Biochemist: The target is the IrrE N-terminal-like domain-containing protein from Candidatus Saccharibacteria.

Target sequence: MTSLIDRLRHDYPQFVFCPGQTAHWAPDGRTIYYDRDDLTTLHELGHALLGHDTYRQDAELLQIERQAWLKAQQIAPHYGLSISDEVIEQALDSYRDWLHARSICPKCGQTGWQSRVDLTYTCPNCGSHWTANSAKRTTLRRYLVNRSKDQ

Starting minibinder: MDEDIEKLKDVLKRIKEKLEAGDNDFLKDFSELEDTAEKIAKEHGYPEFVENLVFQVARMRYHLRKEGVAEAQVFLQLLKKILYKYDDDE

Here is the predicted structure of the unmutated complex.
């Protein structure tokens, strides 16, 4: 049996497949960076097939990651692989934790929601507004803002 | 968009019934909810109704996985209220 990467290069000649220290999809060069994990490689192919690029709202990142896993799950049997629903749920849990932590009001502790227009969070309980740093892999910081009525 | 809103209502009803019965075979129903909300956002953009819908759907699995059935049911009722407000505003 030929390697997964050799088969993927044959089946998807529209993409460039490069080895990398971490698996990722680089849309500018239509390049899939792969590692030794076949399932992670299929996940990045999922991003490529779905044309993922950027996102605005934090919830969109969770959706983008979910879609890539579902696409990988659909493709995996063709290559003699399988991705269980629990593998997908475990992979998504860190994104869910990240989204939940960002949505907690720093003033009163209730859960808020994020505007797509200005990307600020709003607490429906106390009316506070805040932004959050890009802290998927670092300490979360949230910054209270004074939202103008003109905004 | 009315057809997709009705689909969301049907999926929510099915999820609620399964949660009340202790039936854990609802993962595909949640996925259908997520897929449908995303479809609405792609087709209609992000007016405030859709912003709220998409955000709450994205958070629902956190509550189910971390806090259990009772708290997930509270979030399902929130989603239902969002969908009924859409009907009232049409």
């Amino acid at each position: 049996m030929t390697s997964l990467i050799d088969r993927l290069r044959h089946d998807y000649p529209q993409f460039v497949f490069c080895p990398g220290q971490t698996a990722h999809w680089a849309p500018d060069g239509r390049t899939i960076y792969y590692d030794r994990d076949d399932l992670t490689t299929l996940h990045e192919l999922g991003h490529a097939l779905l044309g993922h690029d950027t996102y605005r709202q934090d919830a969109e990142l969770l959706q983008i990651e979910r879609q890539a896993w579902l696409k990988a799950q659909q493709i995996a049997p063709h290559y003699g692989l399988s991705i269980s629903d629990e593998v997908i749920e475990q992979a998504l849990d860190s994104y869910r934790d990240w989204l939940h932590a960002r949505s907690i009001c720093p003033k009163c502790g209730q859960t808020g929601w994020q505007s797509r227009v200005d990307l600020t969070y709003t607490c429906p309980n106390c009316g506070s507004h805040w932004t959050a740093n890009s802290a998927k892999r670092t300490t979360l910081r949230r910054y209270l803002v004074n939202r103008s009525k003109d905004q | 968009m009315d057809e997709d809103i009705e689909k969301l209502k049907d999926v929510l009803k099915r999820i609620k019934e399964k949660l009340e019965a202790g039936d854990n075979d609802f993962l595909k129903d949640f996925s259908e909810l997520e897929d449908t909300a995303e479809k609405i956002a792609k087709e209609h953009g992000y007016p405030e109704f859709v912003e709220n819908l998409v955000f709450q759907v994205a958070r629902m699995r956190y509550h189910l996985r971390k806090e259990g059935v009772a708290e997930a049911q509270v979030f399902l009722q929130l989603l239902k209220k969002i969908l009924y407000k859409y009907d009232d505003d049409e």

Structural biologist: All structures and binding outcomes here are computed predictions, untested by experiment.

Biochemist: What do the binder mutations F30Y, E51A and A58F do to binding?

Structural biologist: They strengthen predicted binding, and this variant becomes the working design. Where alanine only grazed the target, F58 rests against target L62, Q63 and R66, plausibly filling spare space. Binder position 51 trades contact with target S115 and R116 for a backbone hydrogen bond to Q57, while position 30 stays outside the interface. No single mutation can claim the credit.

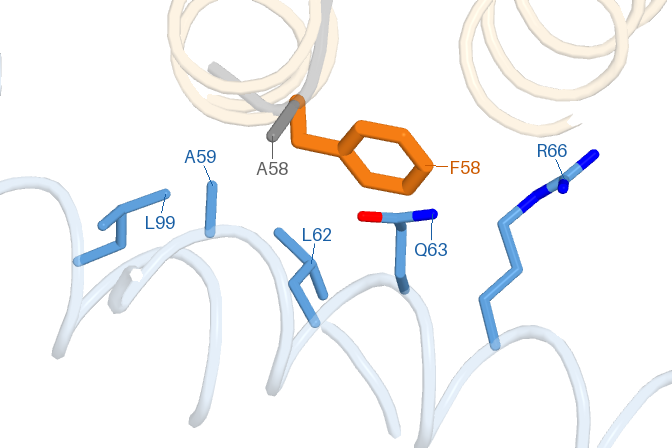
A58F, with the old side chain gray, the new one orange, and target A59, L62, Q63, R66 and L99 blue. Dashes in these pictures mark polar contacts in a single prediction; the description keeps to bonds found in a majority of the models.

Biochemist: Can you tell me whether E48G with R59K improves affinity?

Structural biologist: No, predicted affinity drops sharply, so neither is kept. Binder E48 brushed target W113, and binder R59 lay against target T111. The variant cannot be placed reliably, leaving the cause unclear.

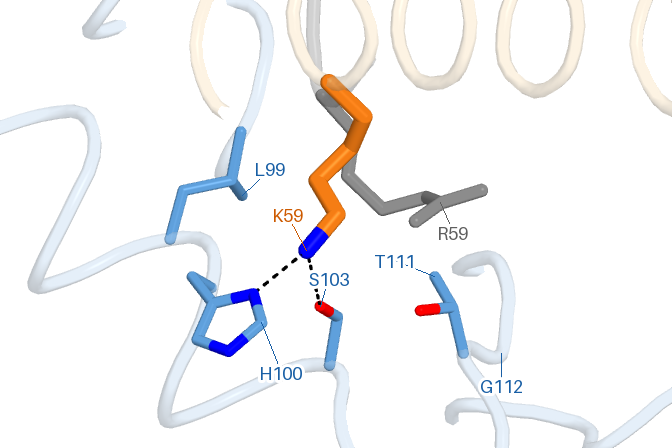
R59K beside target L99, H100 and T111.

Biochemist: Is combining N24F, E48G and R59K enhancing, neutral or detrimental?

Structural biologist: Strongly detrimental in the prediction, so the working design stands. Binder N24 is a loop residue without lasting target contact, and adding phenylalanine there fails to restore a dependable binding orientation.

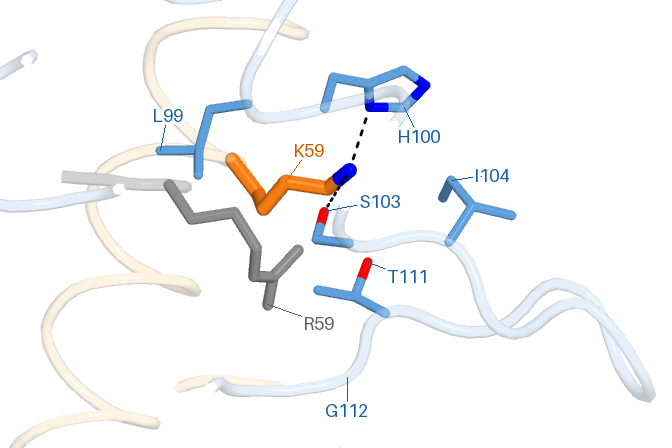
R59K with target H100, I104 and T111.

Biochemist: Does the E38S, N52A, F55L variant bind more tightly than the working design?

Structural biologist: No; modelled binding is far weaker, and it is discarded. Binder F55 nestled among target residues including A59, L99, W113 and Y121, and binder N52 touched W113. Binder E38 formed a salt bridge with target R66 and a hydrogen bond with Q67. Smaller side chains may leave gaps, but there is no trustworthy new structure to check.

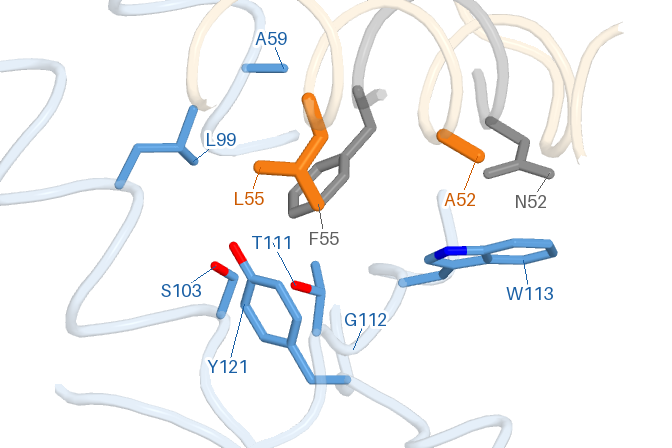
F55L and N52A among target A59, L99, W113 and Y121.

Biochemist: What do E38L, F49I and Y62K do?

Structural biologist: They greatly weaken predicted binding and are dropped. The binder sits differently, its L38 meeting target L62 and Q63 instead of R66 and Q67. Binder Y62 lay along target R96, D97 and H100, whereas lysine only pairs with D97. Position 49 makes no stable contact either way.

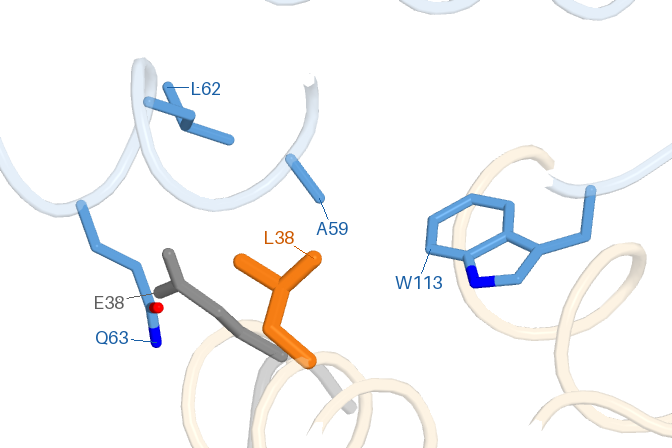
E38L near target L62 and Q63, with the old binder laid onto the new pose.

Biochemist: Do E6I, E38L and Y46M improve affinity?

Structural biologist: No, computed affinity falls steeply, so nothing changes. Binder E6 was outside the interface, but leucine cannot reproduce E38's polar bonds, and methionine replaces a tyrosine that touched target E60 and hydrogen-bonded to Q63. No convincing complex emerges to show which loss matters.

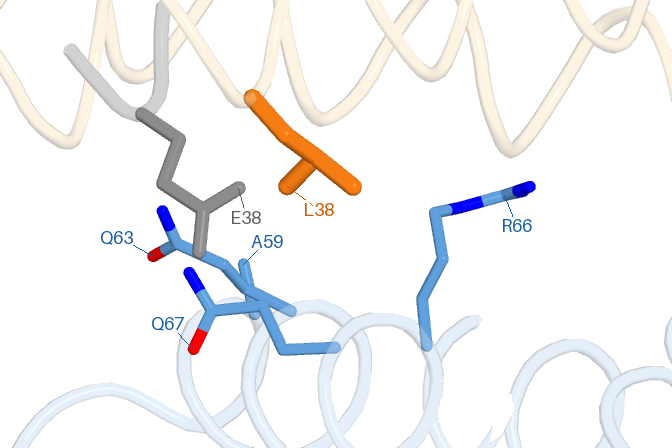
E38L beside target Q63, R66 and Q67.

Biochemist: How would you classify A51Q, N52I and R59K together?

Structural biologist: Enhancing, by prediction, and all are carried forward. Binder Q51 gives up alanine's bond to target Q57, contacts W113 and Q114, and hydrogen-bonds to the Q114 backbone. Binder I52 reaches target T111 and P124 as well as W113, a patch that plausibly suits a nonpolar side chain. Binder K59 meets target H100 instead of T111, so lysine is tolerable in this setting. The binder shifts, its E34 gaining a salt bridge to target R96 and its E38 losing the bond to Q67.

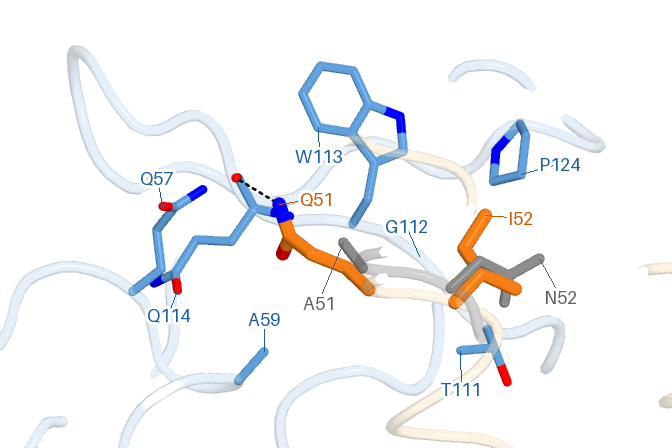
A51Q and N52I near target T111, W113, Q114 and P124, with the old binder laid onto the new pose.

Biochemist: Does the E38F, Q51A, F58A variant bind more tightly?

Structural biologist: No; predicted binding is much weaker, and it is set aside. Binder F38 finds target A59, E60 and Q63, where glutamate made only glancing contact. However, A51 loses the bond to the target's Q114 backbone, and A58 scarcely reaches the target surface that phenylalanine covered at L62, R96 and L99. Those losses probably outweigh the gain.

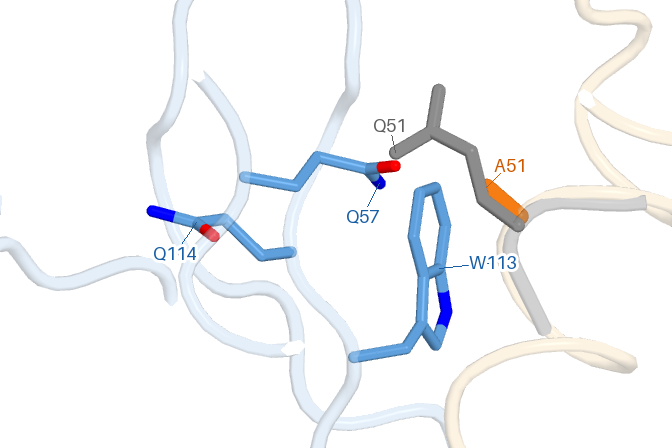
Q51A near target W113 and Q114, with the old binder laid onto the new pose.

Biochemist: What happens with E34H, G45L and K59L?

Structural biologist: Modelled binding weakens greatly, so none is kept. Binder H34 touches target L62 and R66 but lacks glutamate's salt bridges to R66 and R96, a likely cost. Binder L59 adds target L99 to its H100 contact, and L45 finds no partner. The binder also shifts, breaking its Q51 hydrogen bond.

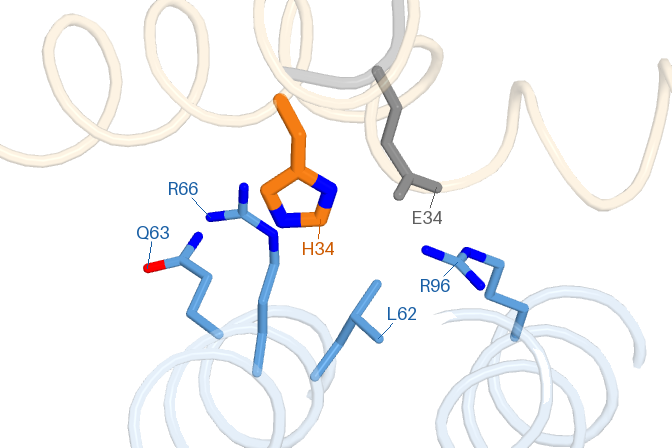
E34H beside target L62, R66 and R96.

Biochemist: Does E90Q improve affinity?

Structural biologist: No, predicted affinity is about level, so E90 stays. Neither side chain at the binder's tail steadily engages the target.

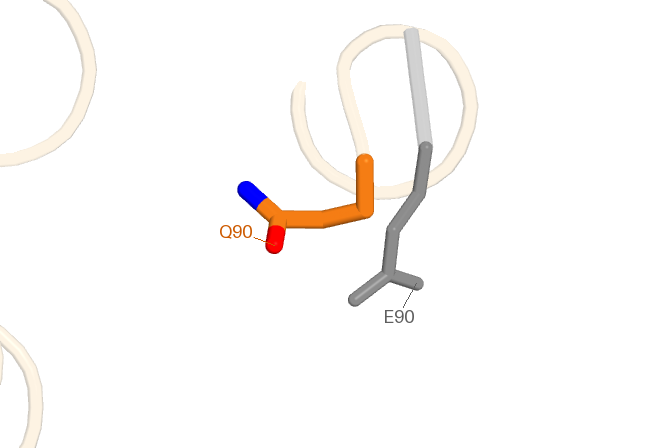
E90Q, with no target residue close enough to draw.

Biochemist: Is F58Q enhancing, neutral or detrimental?

Structural biologist: Severely detrimental to computed affinity, so F58 stays. Glutamine still touches target L62 and hydrogen-bonds to R96, but loses L99. The binder shifts, and its I52 leaves target T111 and P124. This lone mutation suggests that a polar bond cannot replace the ring's broad nonpolar surface.

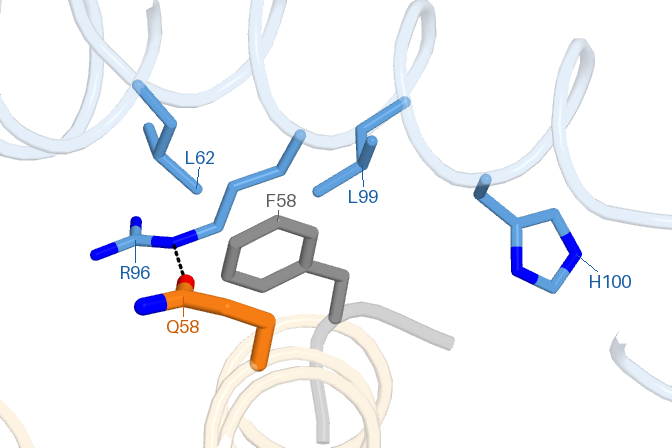
F58Q among target L62, R96 and L99.

Biochemist: Does the Q56N variant bind more tightly?

Structural biologist: Yes, it is predicted to, and it becomes the working design. The shorter amide keeps the hydrogen bond to target T111 without pressing against it. Binder R61 gains contact with target D93, while binder Q51 loses packing against target Q114. These small changes do not clearly explain the gain.

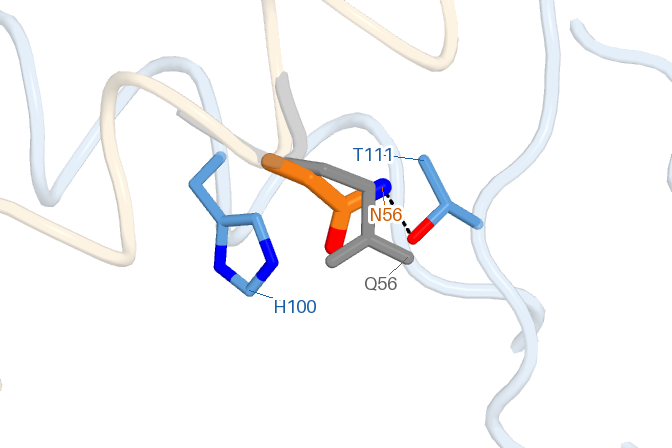
Q56N beside target H100 and T111.

Biochemist: What do E17N, F26V and Y46M do to binding?

Structural biologist: They weaken it greatly in the prediction and are dropped. Binder position 46 moves from target A59 and E60 to R116, while binder I52 and N56 both lose their hold on target T111. Positions 17 and 26 stay outside the interface, though they could affect the binder's fold.

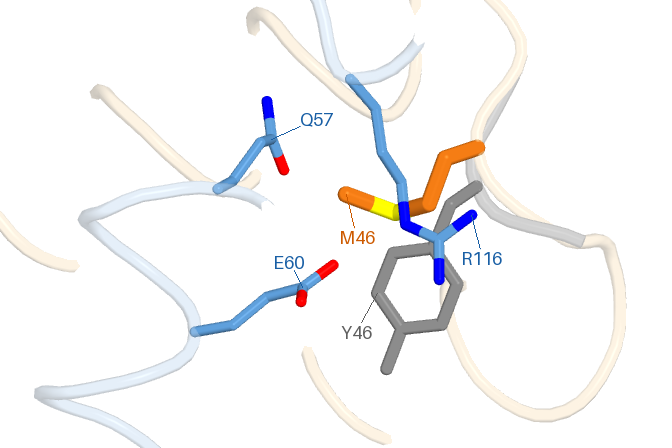
Y46M near target E60 and R116, with the old binder laid onto the new pose.

Biochemist: Can you tell me whether D35I with Q73L improves affinity?

Structural biologist: Yes, expected affinity improves, and both are kept. Binder I35 only skims target R66, forfeiting aspartate's salt bridge, but binder E38 now pairs with that arginine, perhaps compensating. Binder Q51 regains packing with target Q114, and binder F55 loses target L99. Position 73 has no lasting contact before or after, and the source of the benefit is uncertain.

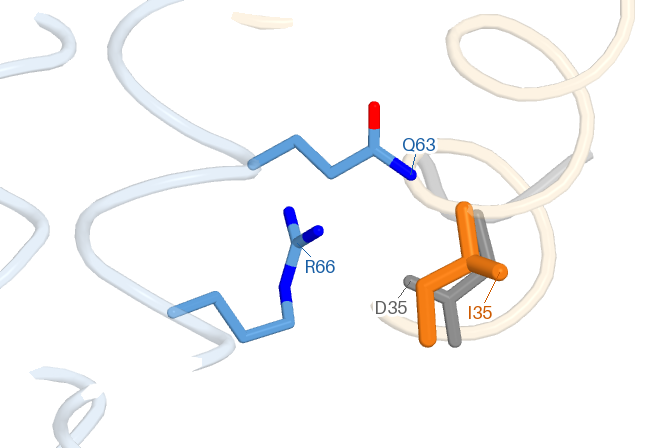
D35I beside target Q63 and R66.

Biochemist: How would you classify Q51F with F58Y?

Structural biologist: Strongly detrimental to predicted affinity, so neither is adopted. Binder F51 touches target A59, W113, Q114 and Y121, but its ring cannot make glutamine's hydrogen bond. Binder Y58 keeps target L62 and L99 while losing R96. Either the missing bond or the added hydroxyl could be responsible.

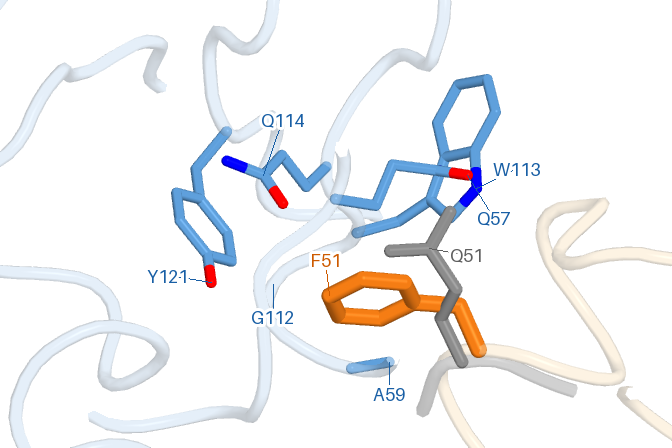
Q51F among target A59, W113, Q114 and Y121.

Biochemist: Does the E38L, Y46Q, E48G variant bind more tightly?

Structural biologist: No, modelled binding is essentially unchanged, and the working design stands. Binder L38 swaps the salt bridge to target R66 for contact with L62, Q46 lets go of target A59 and E60, and G48 hardly reaches target W113. New contacts from binder L27 to target D85 and E86 may compensate. Evidently E38L and E48G are not harmful in every setting.

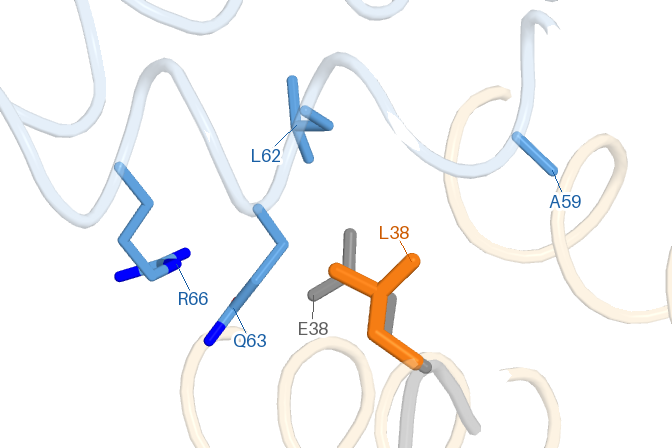
E38L beside target L62, Q63 and R66.

Biochemist: Which design is best overall?

Structural biologist: The one carrying F30Y, D35I, E51Q, N52I, Q56N, A58F, R59K and Q73L. It is predicted to bind far better than the start, with a confidently modelled interface.

Its sequence: MDEDIEKLKDVLKRIKEKLEAGDNDFLKDYSELEITAEKIAKEHGYPEFVQILVFNVFKMRYHLRKEGVAEALVFLQLLKKILYKYDDDE

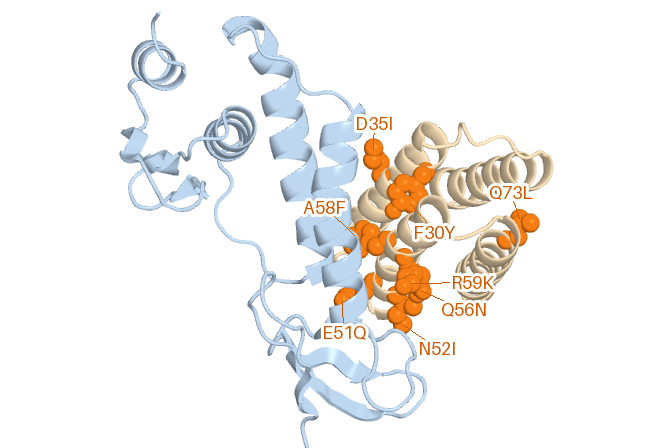
The final complex, with the target pale blue, the binder pale orange and side chains that differ from the start as orange spheres.

Biochemist: What does this target want from a binder?

Structural biologist: The predictions favor a nonpolar core on the binder's third helix: F58 against target L62, R96 and L99; F55 against target A59, S103 and Y121; and I52 against target T111, W113 and P124. Around it, they favor amides, with binder Q51 bonding to the target's Q114 backbone and binder N56 to target T111. Complementary charges complete the interface, pairing binder E34 with target R66 and R96, and binder R61 and R65 with the target's acidic patch at D93 and D97.

Single mutations support the choices at 56 and 58; the rest is inferred from grouped mutations and contacts. Binder positions 38, 46 and 48 can tolerate change, depending on context. The predictions argue against a small or polar residue at 58 and, less directly, against shrinking F55, removing the charge at 34, or sacrificing the hydrogen bond at 51 for bulk.